Q: The target is a TauD/TfdA-like domain-containing protein from Providencia: MPTNKSTPYIFLSEEIAVILQEKSYQLALKGGPQEKGNQKLAEDIATELFELFNDNDKKLINDYITGKITHLVFDGFLNTDIDGNPIKLPQENQFPTLEELEADIEVLKLASQEQIILALLNETTFAFDSENEGKIVRIVANFRGGGTQKLASEAPDGSSHSGKAVVPHTEDPYYSSTKVEQGHSPSPSSLILTARWNPLSETTKVAPIEQVLSQLSKEEIVALASENFNFRAAKTASEGKSAGGTHIAILSLSHEGKLTANYNSERFSVDPAASKFIKDTYTKFSQLTAEIEFEEINLQPNRTLVINNPLSFHCRDTVKDNRRVLVRIFGYRKNVDYLLINQDPLIVKG

The starting design is an 89-residue minibinder: VKEEFRELVRELEDDVENEPDGKKAMRKVIRKQRDFLEEYPGDDMDELRKVAQFIEYMFRENAGDPNEEQKKLLRFTLEFLRDILRRLN

Backbone model:
């Protein structure tokens, strides 16, 4: 039984870190990942940067692209702002709003850095029309409450704008990992996260789906590949609303013949007409995803985590410090079929 | 196409029951599914097409299994084909 207890790390050389910082600010000053033309610039930058990585790091990059690695950390980004000063945490009474963070040059720099990293992994940065209102840059922070620290006004939901614990899941939409299904674009190929601030070093938890699949019989894996599962619509506010679906499979094969998953333990259920075996299998699968050992990744401004979404479960605990702010972007592999809304920046129907 | 799929399932059940060699039974199942899907290429067979790909993957990954485990997997996959048949309009 394989256990993946070792997160692969790429430690950036000083040369790469300096170039990444400079180029990321250049893209940020143009408007960041939402800016038309920046995807092509990020791809050009990534092509040049790839040649500066050593052979071991090139192998890790290629192993992520081929799905041999289910998550990957880039470490050693420079920890200075546009003026060359150390990153500073604002005082609580001066903490930025969501809108201020979305316009912040330092946030756009982190997002542009992420766009370059996704391009290095041969992925196109994109947004769903539904999830983040067509905005590519998602600010992950407790705006709605439900974390350990109270807010003056609390209306928590299940989204990344709340502080509630997030159960093990893959990113929606949950219809397919590779193609348009039931009128929806597939789930992201990758999500990528960097901390703007994380003062208590709160972790993001990741585990390969193989840790669950290795504990299932062959018959149980076949059961999860049947179209006997349903998921409800998200119970979020108007931002990030996602539809439900019926008669979908939890497991499927990618174009490359790898087992992939679409799952969220709070939203999924087995179809009532399913056999007892399928219902028992779902119960077992749900319990295993809650019980497996997750690798905990401490995100900081000098560290970026890339998660191979269809091959991993991710989650987190209740947010302890409302000053924790992460920057998240999605990526698609080049061979993914989707329902196009806008070509550049890439926006698709979710 | 439902009646033709019903007959396919009956043929596969007979093949699995009457073929003592699990690998040989697997090959028969895979071949007959492929032939059926070539004859009926419509979207109404999409679930069978997905399941057939998954079954073929599972057999390939478990080609070294003991004969009784191969036969057990085959009998189980026939249950899924019957479920698809039941839901087919």
């Amino acid at each position: 039984m394989p256990t993946n207890k070792s997160t692969p790390y790429i430690f950036l050389s000083e040369e790469i870190a300096v170039i990444l910082q400079e180029k990321s600010y250049q893209l940020a000053l143009k408007g960041g990942p939402q800016e038309k033309g920046n995807q092509k610039l990020a791809e050009d930058i990534a092509t040049e940067l790839f040649e500066l990585f050593n052979d071991n790091d090139k192998k890790l990059i290629n192993d992520y692209i081929t799905g041999k690695i289910t998550h990957l950390v880039f470490d050693g980004f420079l920890n200075t702002d546009i003026d060359g000063n150390p990153i500073k945490l604002p005082q609580e009474n001066q903490f930025p709003t969501l809108e201020e963070l979305e316009a912040d040059i330092e946030v756009l720099k982190l997002a542009s850095q992420e766009q370059i990293i996704l391009a290095l992994l041969n992925e196109t940065t994109f947004a769903f029309d539904s999830e983040n209102e067509g905005k590519i840059v998602r600010i992950v922070a407790n705006f709605r409450g439900g974390g350990t620290q109270k807010l003056a006004s609390e209306a928590p939901d299940g989204s990344s704008h709340s502080g509630k614990a997030v159960v093990p899941h893959t990113e929606d939409p949950y219809y397919s990992s590779t193609k348009v299904e039931q009128g929806h674009s597939p789930s992201p190929s990758s999500l990528i996260l960097t901390a703007r601030w994380n003062p208590l070093s709160e972790t993001t938890k990741v585990a390969p789906i193989e840790q669950v699949l290795s504990q299932l019989s062959k018959e149980e894996i076949v059961a999860l590949a049947s179209e006997n599962f349903n998921f409800r619509a998200a119970k979020t506010a108007s931002e990030g609303k996602s539809a439900g679906g019926t008669h979908i499979a939890i497991l499927s094969l990618s174009h490359e013949g790898k087992l992939t998953a679409n799952y969220n333990s709070e939203r999924f259920s087995v179809d009532p007409a399913a056999s007892k075996f399928i219902k028992d299998t779902y119960t077992k699968f749900s319990q295993l995803t809650a019980e497996i050992e997750f690798e905990e990744i401490n995100l900081q401004p000098n560290r970026t985590l890339v998660i191979n979404n269809p091959l991993s479960f991710h989650c987190r605990d209740t947010v302890k410090d409302n000053r924790r702010v992460l920057v998240r972007i999605f990526g698609y592999r080049k061979n993914v079929d989707y329902l196009l809304i806008n070509q550049d920046p890439l926006i698709v129907k979710g | 196409v439902k009646e033709e799929f019903r007959e396919l399932v009956r043929e596969l059940e007979d093949d699995v029951e009457n073929e003592p060699d699990g690998k040989k039974a697997m090959r028969k199942v895979i071949r007959k599914q492929r032939d059926f899907l070539e004859e009926y290429p419509g979207d109404d067979m999409d679930e069978l097409r997905k399941v057939a790909q998954f079954i073929e993957y599972m057999f390939r990954e478990n080609a070294g299994d003991p004969n009784e485990e191969q036969k057990k997997l085959l009998r189980f996959t026939l249950e899924f084909l019957r479920d698809i048949l039941r839901r087919l309009n």

Where do they meet?

A: The binder's third and fourth helices lie against a target helix carrying K218, E219, I221, V222 and A225. Target strand residues L253 and L259 extend the nonpolar surface, while nearby loops supply K179, E181, E227 and N228. Every structure and binding effect discussed here is computed, not measured.

Q: The first round is F54S. Binder F54, in helix 3, rests on target I221, V222, A225, L253 and L259. Before I order it, does the swap hurt binding?

A: Yes, predicted binding suffers badly, and no reliable pose emerges. A small, polar serine probably leaves this greasy patch poorly covered.

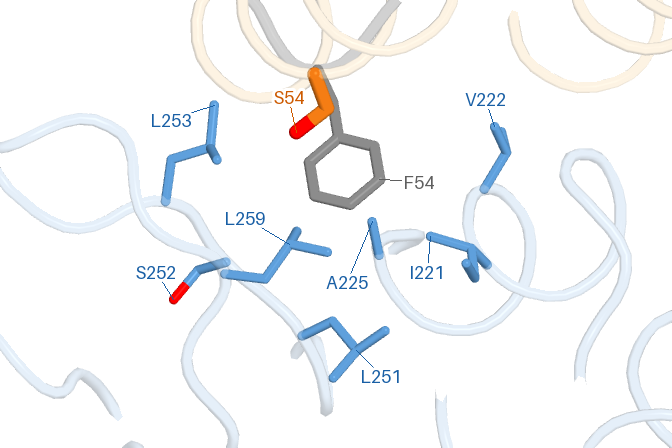
F54S laid onto the earlier pose near target I221, V222, A225, L253 and L259, with the old side chain gray, the new one orange and target residues blue. Dashes in these pictures mark polar contacts in a single prediction; the text counts only contacts that most of the models share.

Q: Binder L73, in helix 4, touches target K218. Does the L73R variant bind more tightly than the start?

A: No, it is predicted to bind less tightly. Its placement is uncertain, but arginine's positive charge may be unwelcome beside that lysine.

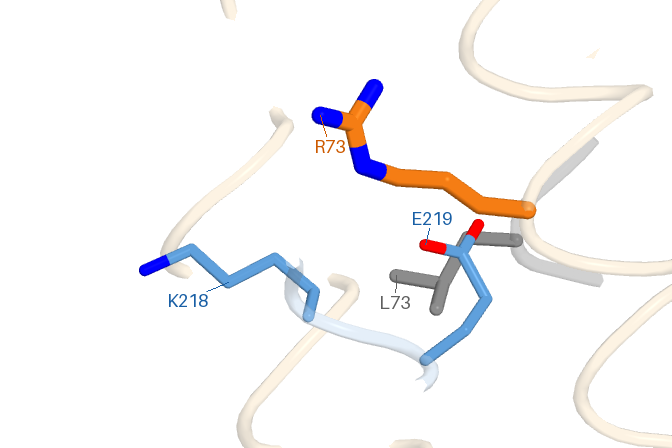
L73R beside target K218 and E219.

Q: Consider L73F, replacing the same leucine against target K218. Does it raise, lower or preserve binding?

A: It raises predicted binding and is carried forward. The ring reaches target K218, E219 and V222, and that broader packing plausibly outweighs the loss of binder N62's hydrogen bond to K218.

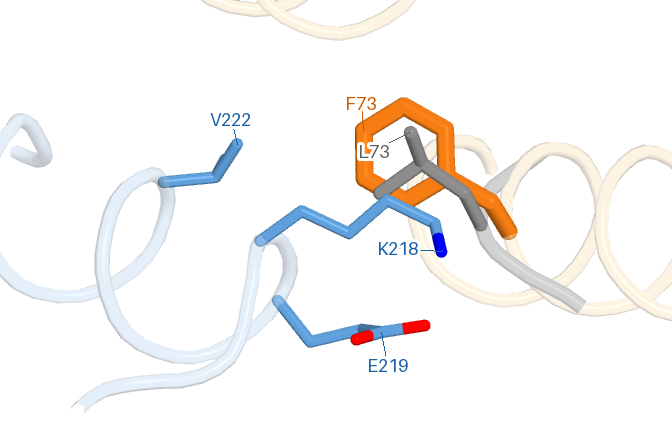
L73F with target K218, E219 and V222.

Q: Binder E47 hydrogen-bonds to the backbone of target E227 despite their like charges, and binder K50 forms salt bridges with target E181 and E227. So if I introduce E47K and K50H, does binding go down?

A: Yes, it drops in the prediction. K47 gains a salt bridge to E227, but H50 only grazes target K179 and E227. Losing the long, positive side chain at 50 may cost more than the new pairing returns, though the swaps aren't separated.

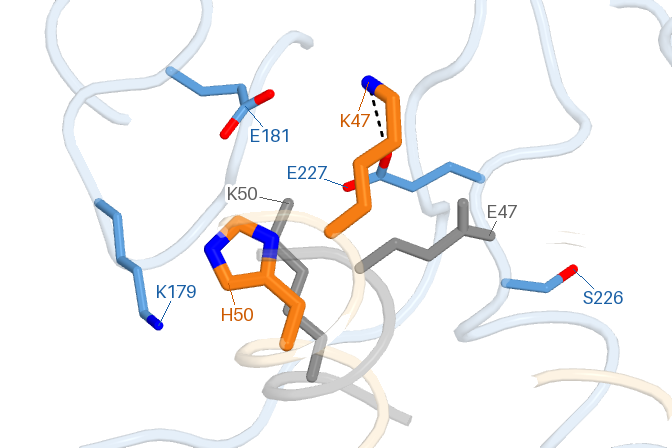
E47K and K50H near target K179, E181, S226 and E227.

Q: Next, K50Y replaces that salt-bridging lysine, and F76N replaces a helix 4 ring touching target E219, V222 and F277. Does this variant retain less affinity than the best design so far?

A: Yes, it is predicted to retain far less, with no dependable pose. Tyrosine cannot form salt bridges, and asparagine brings a polar amide to a largely nonpolar spot. Either could be responsible.

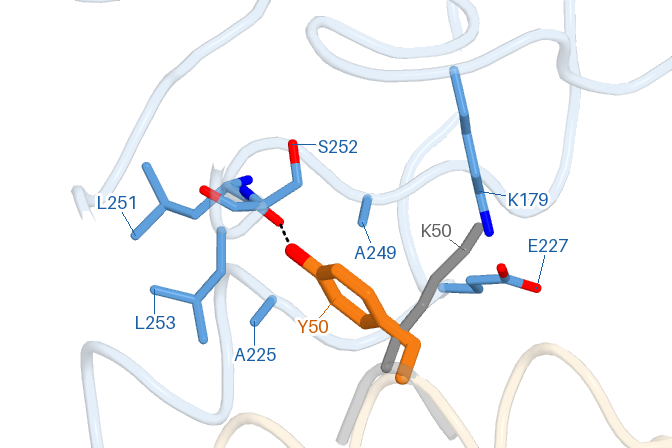
K50Y among target K179, A225, E227, A249 and S252.

Q: In helix 3, binder Y57 lies on target L253 and L259, and binder M58 on target K218 and I221. Before Y57V with M58D goes on the order sheet, does the pair hurt binding?

A: Yes, computed binding suffers heavily, and the binder can't be placed with confidence. Valine may fall short of the leucines, while aspartate would press a charge against I221.

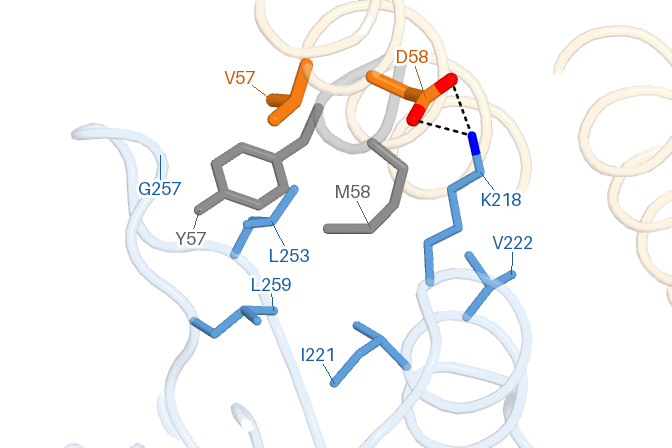
Y57V and M58D with target K218, I221, L253 and L259.

Q: Binder N62, late in helix 3, now just brushes target K218. Does N62W bind more tightly than the best design so far?

A: No, less tightly, as modelled. Tryptophan does settle against K218, so the contacts don't explain the loss.

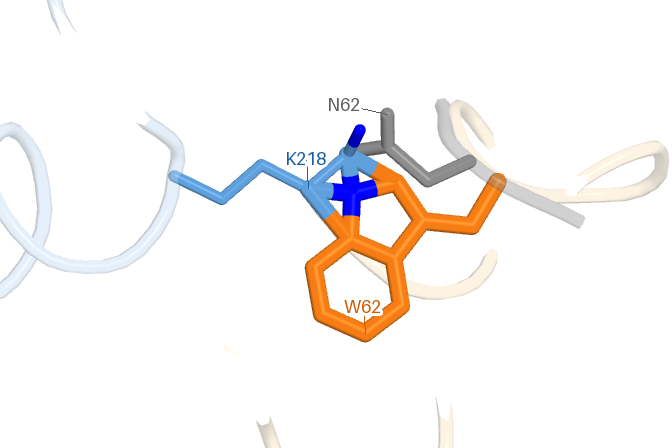
N62W next to target K218.

Q: Consider E47Q with M58W, changing the binder's contact with target E227 and its methionine against target K218 and I221. Does that raise, lower or preserve binding?

A: It lowers predicted binding sharply and leaves no trustworthy pose. Glutamine is a modest change, so the likelier cause is a rigid tryptophan crowding the flexible methionine's space, but neither swap is tested alone.

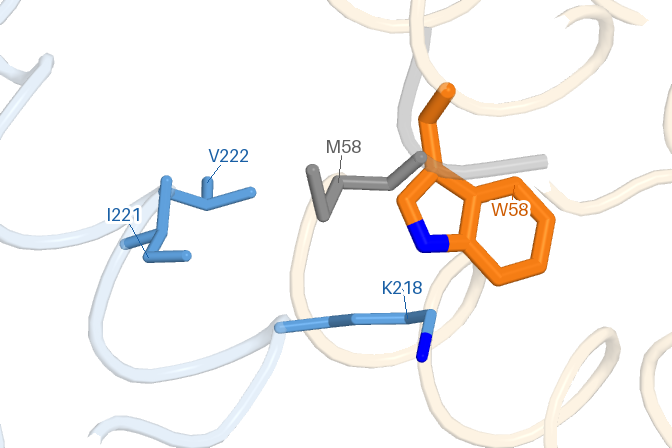
M58W beside target K218, I221 and V222.

Q: Y57G removes the binder ring lying across target L253 and L259. If I introduce it, does binding go down?

A: Yes, it is expected to drop steeply, and the pose becomes uncertain. Glycine offers the leucines no side chain and may also loosen helix 3.

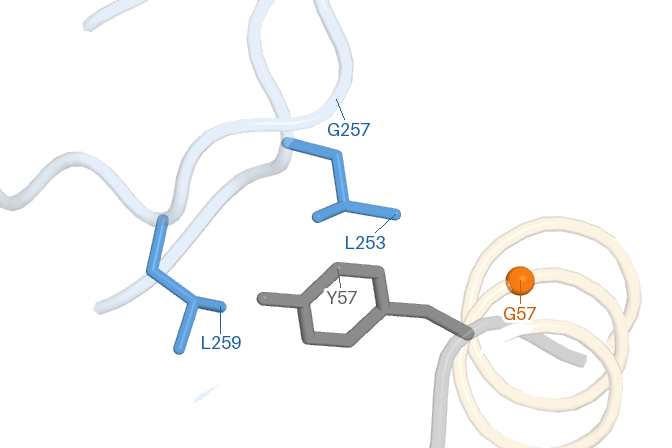
Y57G near target L253, G257 and L259.

Q: E47D shortens the binder side chain on target E227, and M58R replaces the methionine on target K218 and I221. Does this variant retain less affinity than the best design so far?

A: Yes, far less by prediction, with no convincing placement. Arginine might repel K218, and aspartate might not reach E227's backbone. Their shares of the loss are unknown.

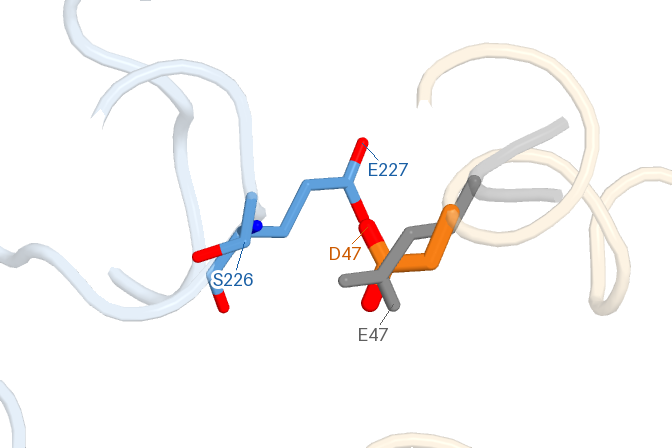
E47D with target S226 and E227.

Q: This round pairs K50R with F54V. Binder K50 bridges to target E181 and E227, while F54 now touches target I221, A225, L251, S252, L253 and L259. Before I order the pair, does it hurt binding?

A: No, it actually helps predicted binding greatly, and both swaps stay. R50 keeps the salt bridges, hydrogen-bonds to target S252 and lies against A225 and A249. V54 sits on target I221, V222, A225 and L259, and binder I55 now meets V222. Arginine's reach and a compact nonpolar neighbour may seat the helix better, though neither earns the credit alone.

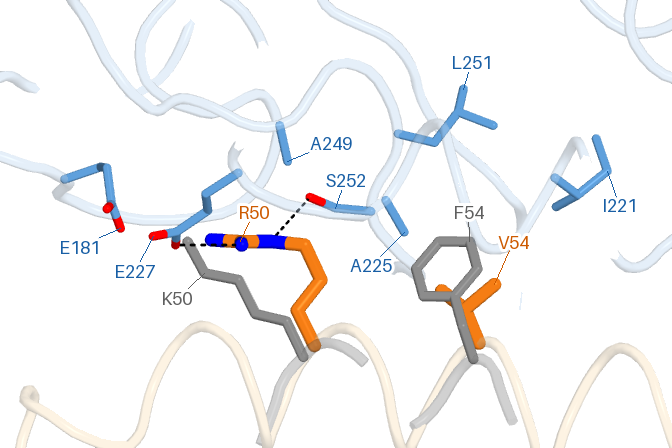
K50R and F54V among target E181, I221, A225, E227, A249 and S252.

Q: Binder L12, in helix 1, has no lasting target contact, while F76 touches target E219, V222 and F277. Does the variant with L12V and F76A bind more tightly than the best design so far?

A: Yes, it is predicted to bind more tightly, so both are carried forward. V12 stays out of contact, and A76 touches only E219. Binder K72 now meets E219 too, and binder D83 and R87 gain hydrogen bonds to target N228. Alanine may let helix 4 settle differently, but an internal effect of V12 can't be excluded.

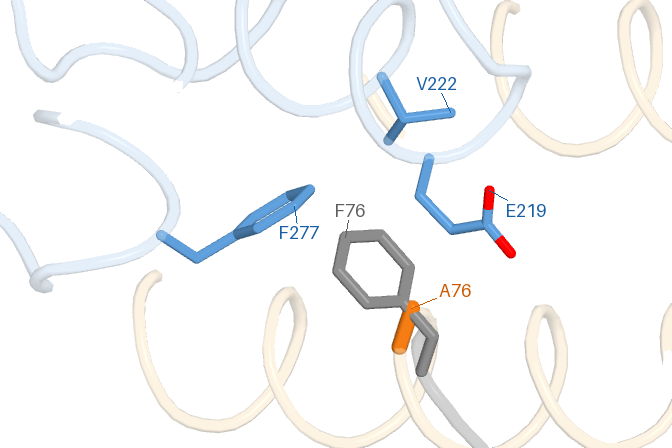
F76A with target E219, V222 and F277.

Q: Consider Q70V, at a helix 4 glutamine that only skims target K218. Does it raise, lower or preserve binding?

A: It roughly preserves computed binding and isn't kept. Valine makes no persistent contact, so there was probably little to lose.

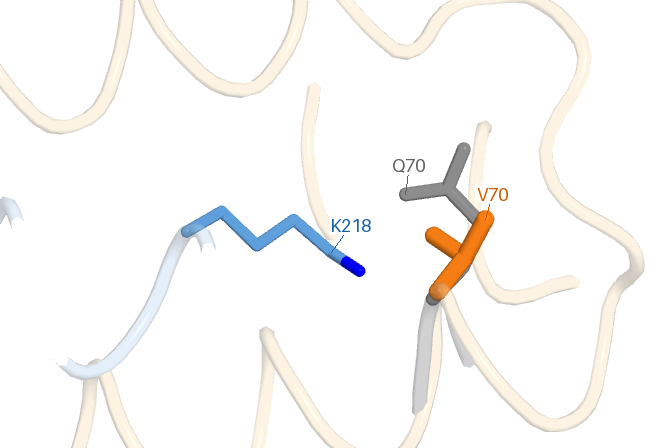
Q70V near target K218.

Q: Binder Q70 skims target K218, and binder R87, near the end of helix 4, hydrogen-bonds to target N228. So if I introduce Q70R and R87I, does binding go down?

A: Yes, predicted binding drops. Neither new residue keeps hold of the target, and binder D83 also loses its bond to N228, although binder V51 picks up target S226. The lost hydrogen bonds are a plausible cause, but R70 may contribute.

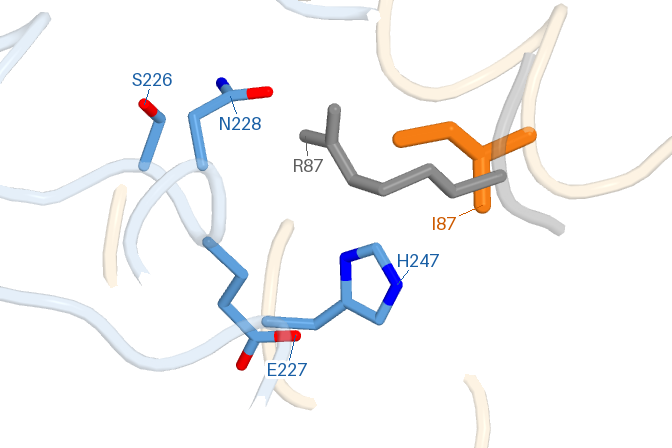
R87I near target S226, E227, N228 and H247.

Q: Binder F73 covers target K218, E219 and V222. Does F73K retain less affinity than the best design so far?

A: Yes, it retains far less modelled affinity, and its pose is unresolved. As with arginine here, a positive charge beside K218 seems a poor substitute for nonpolar packing, even with E219 nearby.

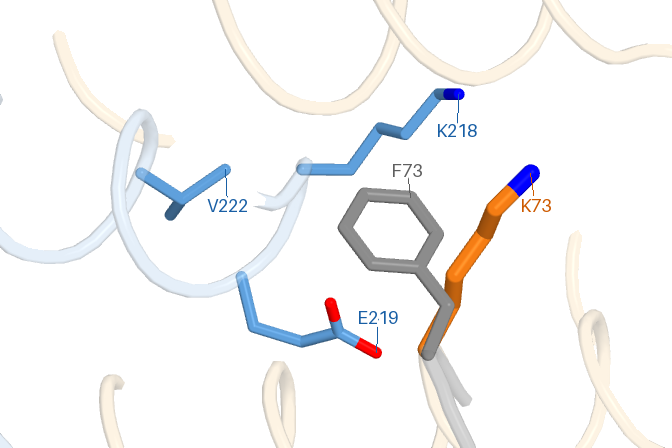
F73K beside target K218, E219 and V222.

Q: Binder E47 bonds to target E227's backbone, and binder D83 to target N228. Before I put E47K with D83E on the order sheet, does it hurt binding?

A: Yes, binding is predicted to suffer. E83 keeps the bond to N228, while K47 touches E227 without the backbone bond. Binder D46 also loses a salt bridge to target K179, and R50 slips off target A225. That suggests a disturbance around position 47, though the swap isn't isolated.

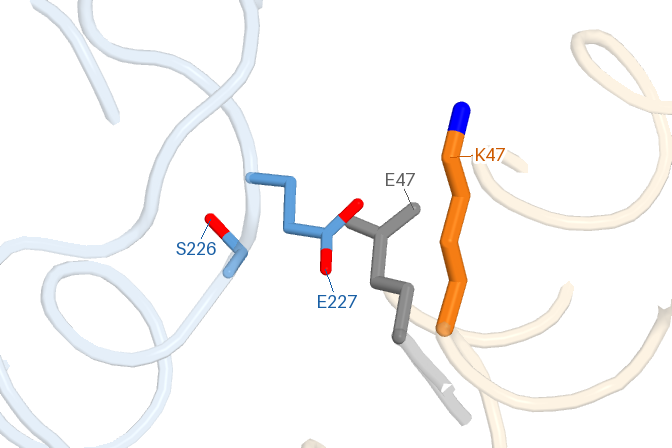
E47K next to target S226 and E227.

Q: Binder I55 touches target V222, and F80, in helix 4, rests on target V222, A223 and F277. With I55V and F80N, is binding tighter than in the best design so far?

A: No, it is predicted to be about as tight, and neither swap is kept. V55 still meets V222, while N80 hardly reaches it. The contacts don't explain why losing the ring costs so little.

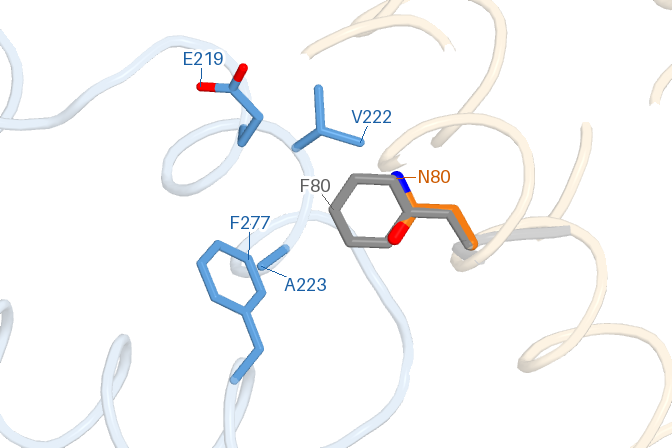
F80N with target E219, V222, A223 and F277.

Q: Which design comes out best overall?

A: The one carrying L12V, K50R, F54V, L73F and F76A. It has a confidently modelled interface and is predicted to bind far better than the start: VKEEFRELVREVEDDVENEPDGKKAMRKVIRKQRDFLEEYPGDDMDELRRVAQVIEYMFRENAGDPNEEQKKFLRATLEFLRDILRRLN

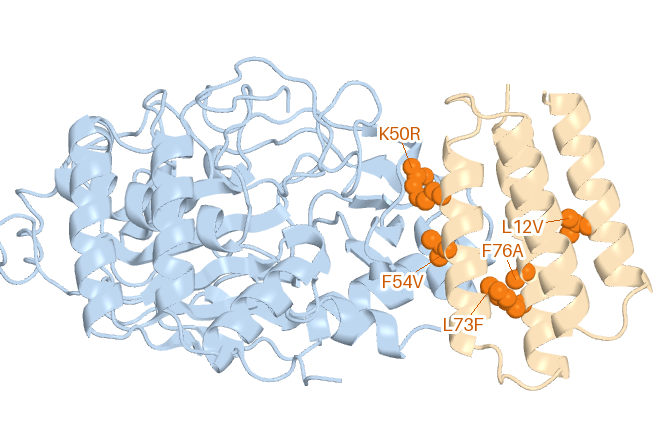
The whole final complex, with the target pale blue, the binder pale orange and side chains that differ from the start as orange spheres.

Q: What does this target want from a binder?

A: The predictions favor a nonpolar centre with polar contacts around it. In the centre, that means binder V54 over target I221 and V222, Y57 across L253 and L259, a flexible M58 against K218 and I221, and F73 spanning K218, E219 and V222. More bulk isn't always favored: the best design has valine at 54 and alanine at 76, and the ring at 80 appears dispensable.

Around the edge, they favor arginine at binder position 50 for target E181, E227 and S252, glutamate at 47 for E227's backbone, and hydrogen-bonding side chains at 83 and 87 for N228.

On the binder, they disfavor serine at 54, glycine at 57, tryptophan at 62 and positive charge at 73. With less certainty, because the swaps come in pairs, they also argue against lysine at 47, losing the charge at 50, charged or very bulky residues at 58, asparagine at 76 and isoleucine at 87.